Mutating an antibody against a cytotoxic translational repressor

The target is the cytotoxic translational repressor of a toxin-antitoxin stability system: MNEVVYTRKAAKQLRRIQPVDSKAIRNECNKLTGMPNCSNVKALTNHEYQYRLRVGNFRVFFNFDGAICIVTIEEVKKRDERTY

The starting antibody Fv, with its heavy chain (HC) and light chain (LC) each numbered sequentially: VH: DVQLQESGPSLVKPSQTLSLTCSVTGDSIINSIWSWIRKFPGNRLEYMGYVGSSGSTSYNPSLKSRISITRDTSKNQYYLDLNSVTTEDTATYYCANLVEDYWGQGTLVTVSA VL: DIVLTQSPATLSVTPGNSVSLSCRASQSVGNKLHWYQQKSHESPRLLIKAATTRESGIPSRFSGSGSGTDFTLSINSVETEDFGMYFCQQRNSSPITFGGGTKLEIK

Modelled complex:
């Protein structure tokens, strides 16, 4: 059972997102307590973050530290920042 | 800016409990994980454990029978209690948040008869 | 416990030269290997996370490489501010463990 924590950066990004989307993102992130056995998760290669979770038009970037059972939500971004 | 500061006694007698406080300023401790790490003489580092959101804990198995990490969110502090210490527990103790890479300056605790 | 063996124990270098520090794990840790710097009378500072990702604010002369069991921290053109201790840390398996450190000192 993993604890899901948010960096200050990710928390700030979530506060800028409309409440309905932010709530949906938090609900999907709560499922990451089941890492490494989670759906909608993609492992990233050659990237600063280990994993990505897709929630609608948003991408959630996170790291998983199995040694301390922690999932760290590092960033929350919309898929195409130019169409913002 | 977030700052962490360890406080507590610098000298503890064998068989007693080592008790330290980490005071956190600049952010709330409620929604993150907060760790204790110690550095022994000779530069060996040991991860001791954390207290997380909701007050859940995780401890290094080597310390599990002796360690307790707790928090007081109203004071924005978290604590280390290490029971039944010996001279081998002499170390510099750091409070830290490994999510954000925040560390206190460290406090030397000597365990001596 | 996963043992991290750092070599050399001490590395003497003239400022301006480049160095490589080794960290070897007793079993695979994937990319969950981190590098810390600790200068005298200071707390540790994260340099590289996940083997290769430089932490924000860390100079570009620091880089990390490797995966599995064999990892390297490289410092291109060492500066006088870089002298101190360097530790690797693994977060793949409980408990978190650190290497014994490499002391980087002026030649």
């Amino acid at each position: 059972m993993n604890e899901v924590v948010y960096t200050r950066k990710a928390a700030k990004q979530l506060r800028r997102i409309q409440p309905v989307d932010s709530k949906a993102i938090r609900n999907e992130c709560n499922k990451l307590t089941g890492m490494p056995n989670c759906s909608n998760v993609k492992a990233l290669t050659n990237h600063e973050y280990q994993y990505r979770l897709r929630v609608g038009n948003f991408r959630v970037f996170f790291n998983f530290d199995g040694a301390i059972c922690i999932v760290t939500i590092e960033e929350v971004k919309k898929r195409d920042e130019r169409t913002y | 800016d977030v700052q962490l500061q360890e406080s507590g006694p610098s000298l503890v007698k064998p068989s007693q409990t080592l008790s330290l406080t980490c005071s956190v300023t600049g952010d709330s401790i409620i929604n993150s994980i907060w760790s204790w790490i110690r550095k022994f003489p000779g530069n060996r580092l040991e991860y001791m454990g954390y207290v997380g959101s909701s007050g859940s804990t995780s401890y290094n198995p080597s310390l599990k029978s002796r360690i307790s990490i707790t928090r007081d969110t109203s004071k924005n502090q978290y604590y280390l209690d290490l029971n039944s210490v010996t001279t081998e527990d002499t170390a510099t103790y750091y409070c830290a948040n490994l999510v954000e890479d925040y560390w206190g300056q460290g406090t030397l605790v000597t365990v001596s008869a | 416990d996963i043992v991290l063996t750092q070599s050399p124990a001490t590395l003497s270098v003239t400022p301006g030269n480049s160095v490589s520090l080794s960290c070897r794990a007793s079993q695979s840790v994937g990319n969950k290997l981190h590098w810390y710097q600790q200068k005298s009378h200071e707390s540790p500072r994260l340099l590289i996370k996940a083997a290769t990702t430089r932490e924000s604010g860390i100079p570009s002369r620091f880089s990390g490489s490797g995966s599995g069991t064999d990892f390297t921290l490289s410092i291109n053109s060492v500066e006088t501010e870089d002298f101190g201790m360097y530790f690797c840390q693994q977060r793949n398996s409980s408990p978190i463990t650190f290497g014994g450190g490499t002391k980087l000192e002026i030649k």

Nothing here is measured: every structure and every effect on binding is a model's prediction.

Problem: What does LC N31Q do in CDR-L1?

Solution: Predicted affinity holds steady, and the starting antibody remains the working design. LC Asn31 only grazes target Gln50, and the longer glutamine finds no lasting partner, so little seems to be at stake.

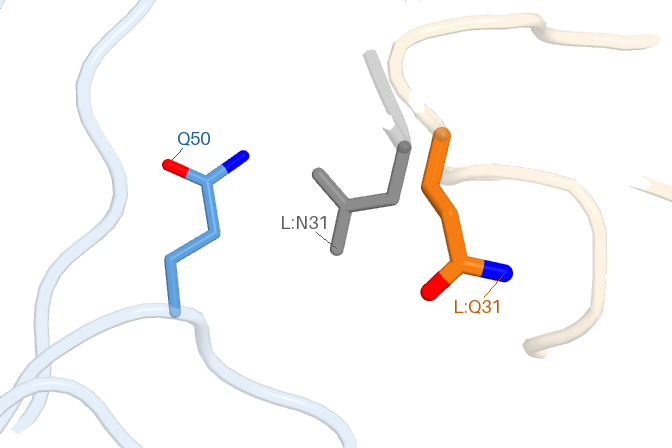
LC N31Q beside target Gln50, with the old side chain gray, the new one orange and the target blue. Only one of the repeated predictions is pictured each time, with dashes for its possible hydrogen bonds; the text goes by what most predictions agree on, which may be fewer bonds.

Problem: How does HC I33V+S58N fare?

Solution: The pair is predicted to improve binding and joins the working design. In CDR-H1, the smaller HC Val33 keeps isoleucine's contact with target Ile70 and adds one with Glu3. In CDR-H2, HC Ser58 has no regular partner, whereas the longer asparagine lies against target Ile68 and hydrogen-bonds to its backbone. Either mutation could supply the gain.

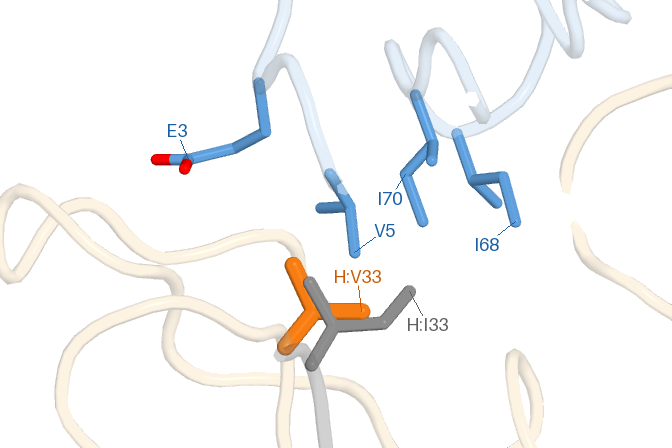
HC I33V with target Glu3, Val5, Ile68 and Ile70.

Problem: What follows from LC S93I in CDR-L3?

Solution: By the model, the antibody is about as likely to bind, so the mutation is not kept. Serine and isoleucine both just brush target Ala67. Nearby LC Arg91 gains a backbone hydrogen bond to Ala67, without evident benefit.

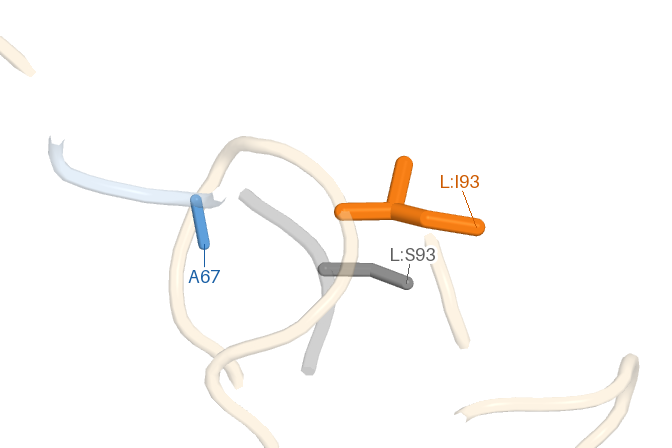
LC S93I beside target Ala67.

Problem: What happens with HC G52E in CDR-H2?

Solution: Predicted affinity falls sharply, and the working design keeps glycine. HC Gly52 sits at the edge of contact with target Glu3; with glutamate there, the model cannot place the antibody reliably. Crowding and repulsion between the two acids are plausible causes.

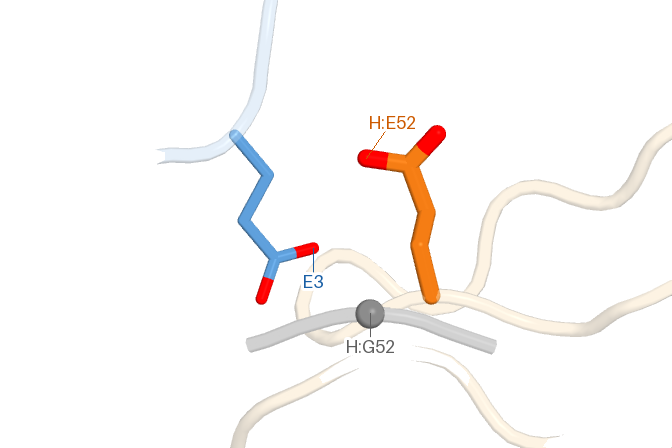
HC G52E with target Glu3.

Problem: How does LC I96L in CDR-L3 compare?

Solution: It makes the antibody more likely to bind, by the model, and is carried forward. Both side chains rest against Ile68 in a target loop. LC Arg91 gains a backbone hydrogen bond to target Ala67, while HC Val99 loses contact with target Thr7. Leucine's different branching may seat this hydrophobic loop residue better.

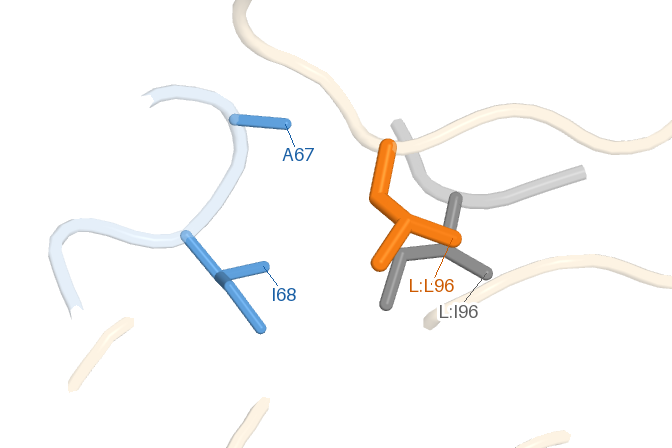
LC I96L with target Ala67 and Ile68.

Problem: What is the effect of HC S53V in CDR-H2?

Solution: Predicted binding is essentially unchanged, and serine stays. HC Ser53 hydrogen-bonds to target Glu3 through both backbone and side chain. Valine retains only the backbone bond, suggesting that the hydroxyl is dispensable.

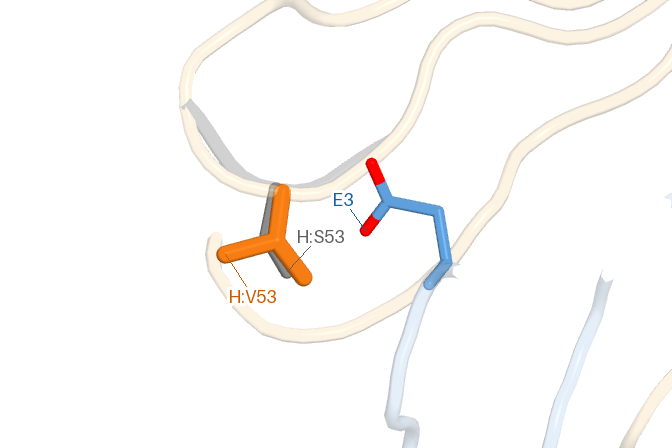
HC S53V beside target Glu3.

Problem: What does LC S93I do with LC Leu96 in place?

Solution: Predicted affinity rises, and the mutation enters the working design. Isoleucine, like serine, still only skims target Ala67, so contacts do not explain the gain. The contrast with the earlier step suggests that its effect depends on the rest of CDR-L3.

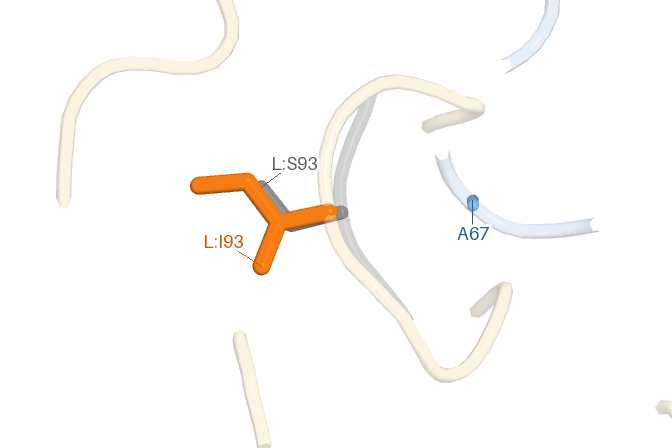
LC S93I next to target Ala67.

Problem: What comes of HC G26A in CDR-H1?

Solution: The mutation is predicted to be neutral and is left out. Glycine and alanine both lie at the fringe of target Arg8, where an extra methyl group apparently makes little difference.

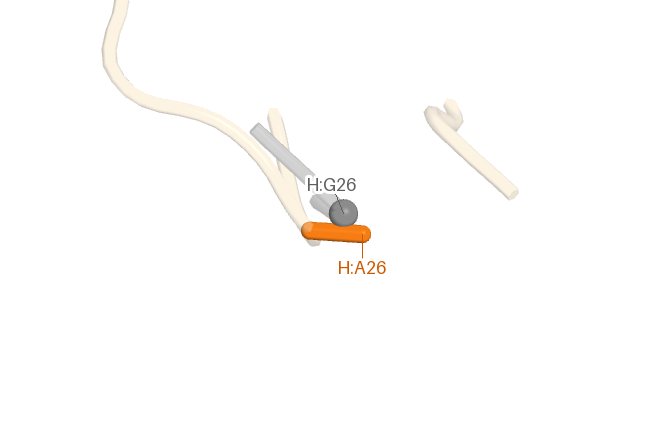
HC G26A, with no target residue near enough to draw.

Problem: How does HC Y102N + LC R91Y fare?

Solution: This pair is predicted to impair binding severely and is dropped. In CDR-H3, asparagine gives up HC Tyr102's faint contact with target Arg8. In CDR-L3, LC Tyr91 still lies against target Asp65 but loses arginine's salt bridge to it and the backbone hydrogen bond to Gly66.

Three other links disappear: LC Lys32 to target Phe64, LC Lys49 to target Glu74, and LC Asn92 to target Ala67. New HC contacts with target Glu3, Thr7 and Arg8 do not compensate. The lost charge is a likely cause, though this step cannot separate the mutations.

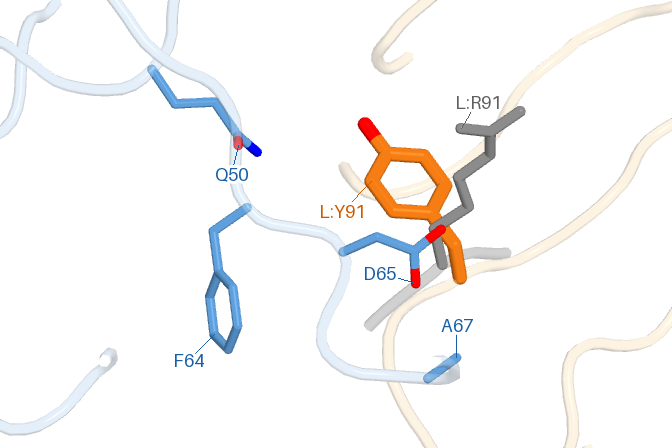
LC R91Y with target Gln50, Phe64, Asp65 and Ala67.

Problem: What does HC Y50F do in CDR-H2?

Solution: Predicted affinity stays level, and tyrosine is retained. Phenylalanine loses the hydrogen bonds to the backbone of target Ile68 and Cys69, yet still covers Ile68 and Ile70. The ring therefore seems to matter more than the hydroxyl.

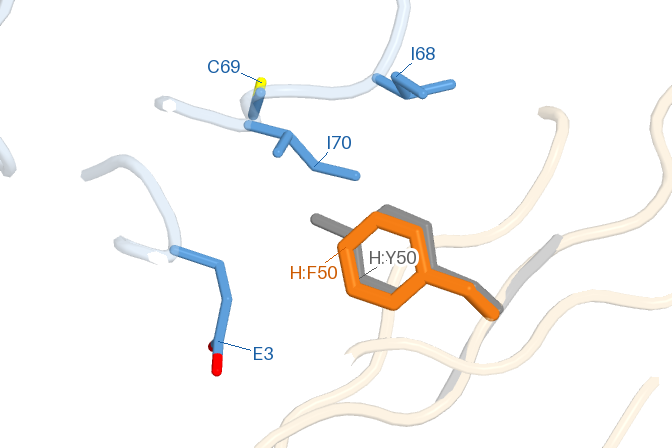
HC Y50F with target Glu3, Ile68, Cys69 and Ile70.

Problem: What happens with HC S32Y + LC R91F?

Solution: The antibody is far less likely to bind, by the model, and neither mutation is kept. In CDR-H1, tyrosine trades HC Ser32's light touch on target Val5 for contact with Arg8. LC Phe91 keeps the backbone bonds to target Gly66 and Ala67 but cannot form a salt bridge with Asp65. The same three LC links vanish, again hinting that arginine anchors this region.

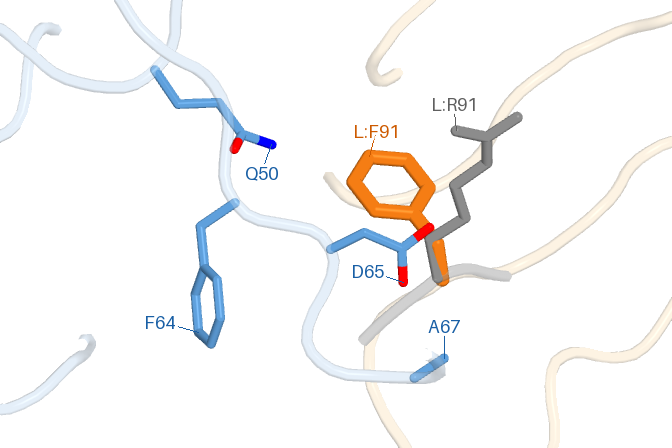
LC R91F with target Gln50, Phe64, Asp65 and Ala67.

Problem: How does HC D27G + LC R91Y compare?

Solution: Predicted affinity falls steeply, so the working design stands. Glycine in CDR-H1 removes HC Asp27's salt bridge to Arg8 on a target helix. LC Tyr91 again forfeits the bridge to target Asp65, the Gly66 bond and the three other LC links. With both charge pairs broken together, their shares are unknown.

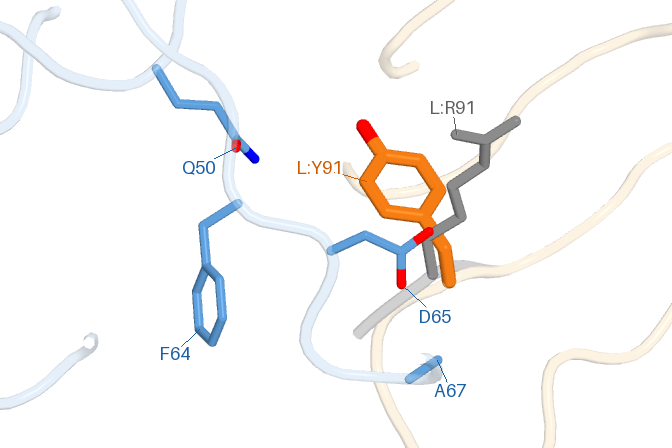
LC R91Y among target Gln50, Phe64, Asp65 and Ala67.

Problem: What follows from HC S32G in CDR-H1?

Solution: It is predicted to impair binding and is discarded. Both residues have only marginal contact with target Val5, leaving the loss unexplained, although glycine may loosen the loop.

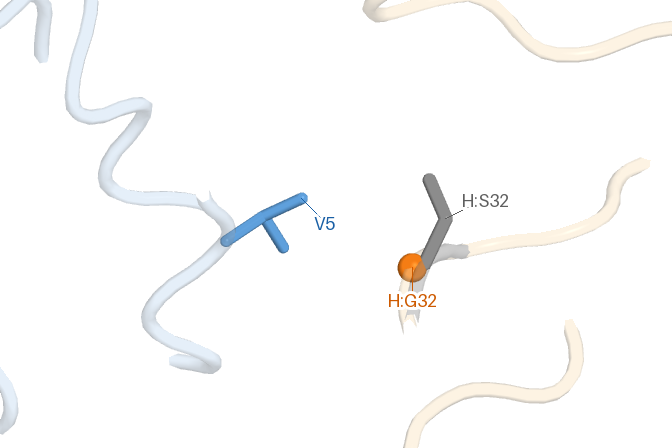
HC S32G beside target Val5.

Problem: What is the effect of HC S32F+L98S?

Solution: By the model, binding becomes much less likely, and the pair is set aside. HC Phe32 only grazes target Val5 and Tyr6, while serine in CDR-H3 loses HC Leu98's slight contact with target Ile68. HC Ser54 and Val99 gain contacts with target Glu3 and Thr72, respectively. However, LC Lys32 releases target Phe64, and LC Arg91 loses its close fit against target Asp65 and its bond to Gly66. Either mutation may be shifting the antibody's seating.

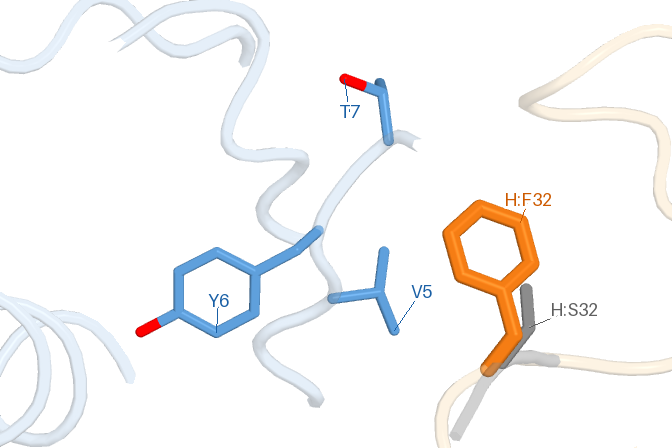
HC S32F with target Val5, Tyr6 and Thr7.

Problem: What comes of HC L98M + LC R91H?

Solution: Predicted affinity falls, and neither mutation is adopted. HC Met98 loses leucine's slight contact with target Ile68. LC His91 replaces the salt bridge to target Asp65 with a hydrogen bond, and the backbone bonds from LC positions 91 and 92 to the target loop disappear. Keeping a polar link may explain why the loss is milder than with tyrosine or phenylalanine, but the accompanying mutations differ too.

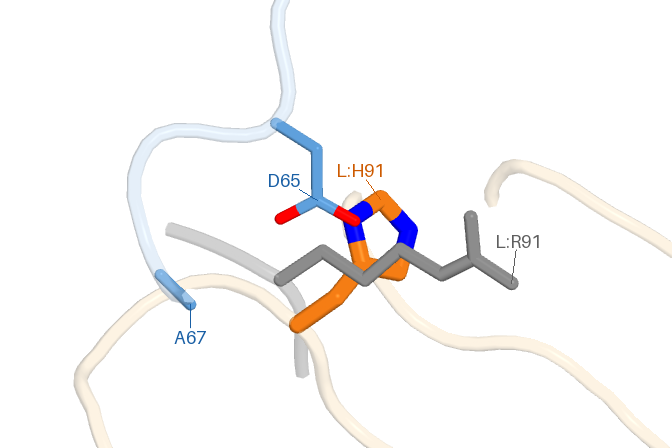
LC R91H with target Asp65 and Ala67.

Problem: What does HC S53R do in CDR-H2?

Solution: Predicted binding hardly moves, so serine remains. Arginine keeps the backbone hydrogen bond to target Glu3 and redirects its side chain to the backbone of Val4, forming no salt bridge. As with valine, the backbone bond appears sufficient.

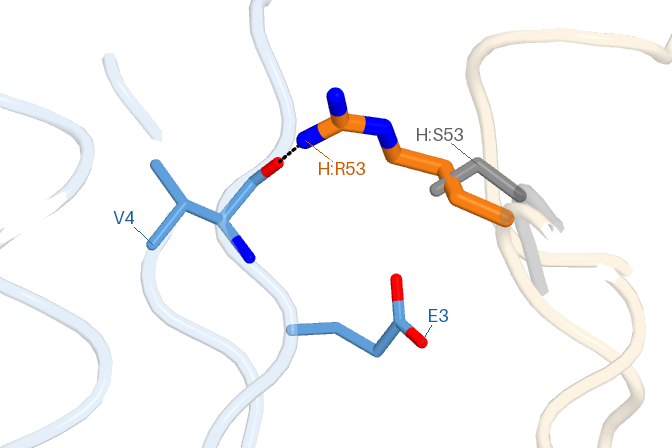
HC S53R with target Glu3 and Val4.

The best design overall carries HC I33V+S58N and LC S93I+I96L. It has a confidently modelled interface and is predicted to bind far better than the start: VH: DVQLQESGPSLVKPSQTLSLTCSVTGDSIINSVWSWIRKFPGNRLEYMGYVGSSGSTNYNPSLKSRISITRDTSKNQYYLDLNSVTTEDTATYYCANLVEDYWGQGTLVTVSA VL: DIVLTQSPATLSVTPGNSVSLSCRASQSVGNKLHWYQQKSHESPRLLIKAATTRESGIPSRFSGSGSGTDFTLSINSVETEDFGMYFCQQRNISPLTFGGGTKLEIK

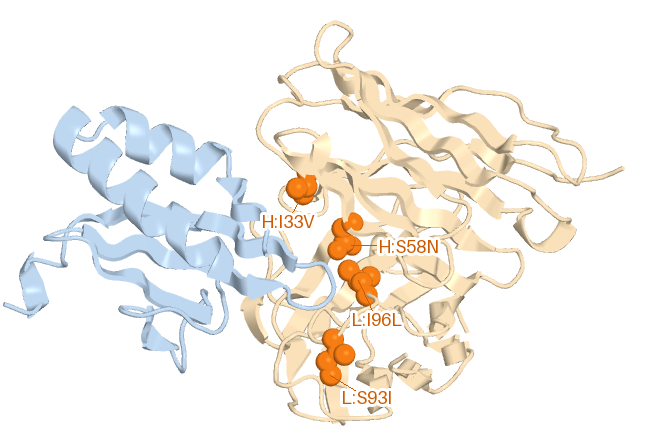
The final complex, with the target pale blue, the antibody pale orange and the mutated side chains as orange spheres.

The predictions favor hydrophobic cover for target Ile68 and Ile70: an aromatic ring at HC position 50, leucine at LC position 96, and HC Tyr47 alongside. HC Val33 and Asn58 are favored as a pair, and LC Ile93 only once LC Leu96 is present.

Around this patch, the models favor complementary charges: LC Arg91 for target Asp65, LC Lys49 for target Glu74, and HC Asp27 for target Arg8, where HC Glu100 also binds. Every step replacing LC Arg91 lowers predicted affinity, although each includes a second mutation. Backbone hydrogen bonds to target Phe64, Gly66 and Ala67 also appear worth preserving.

Near target Glu3, HC position 53 tolerates varied side chains, but the predictions favor keeping HC Gly52 and avoiding glutamate there. They also argue against glycine at HC position 32 and, less certainly, against a ring there or replacing HC Leu98.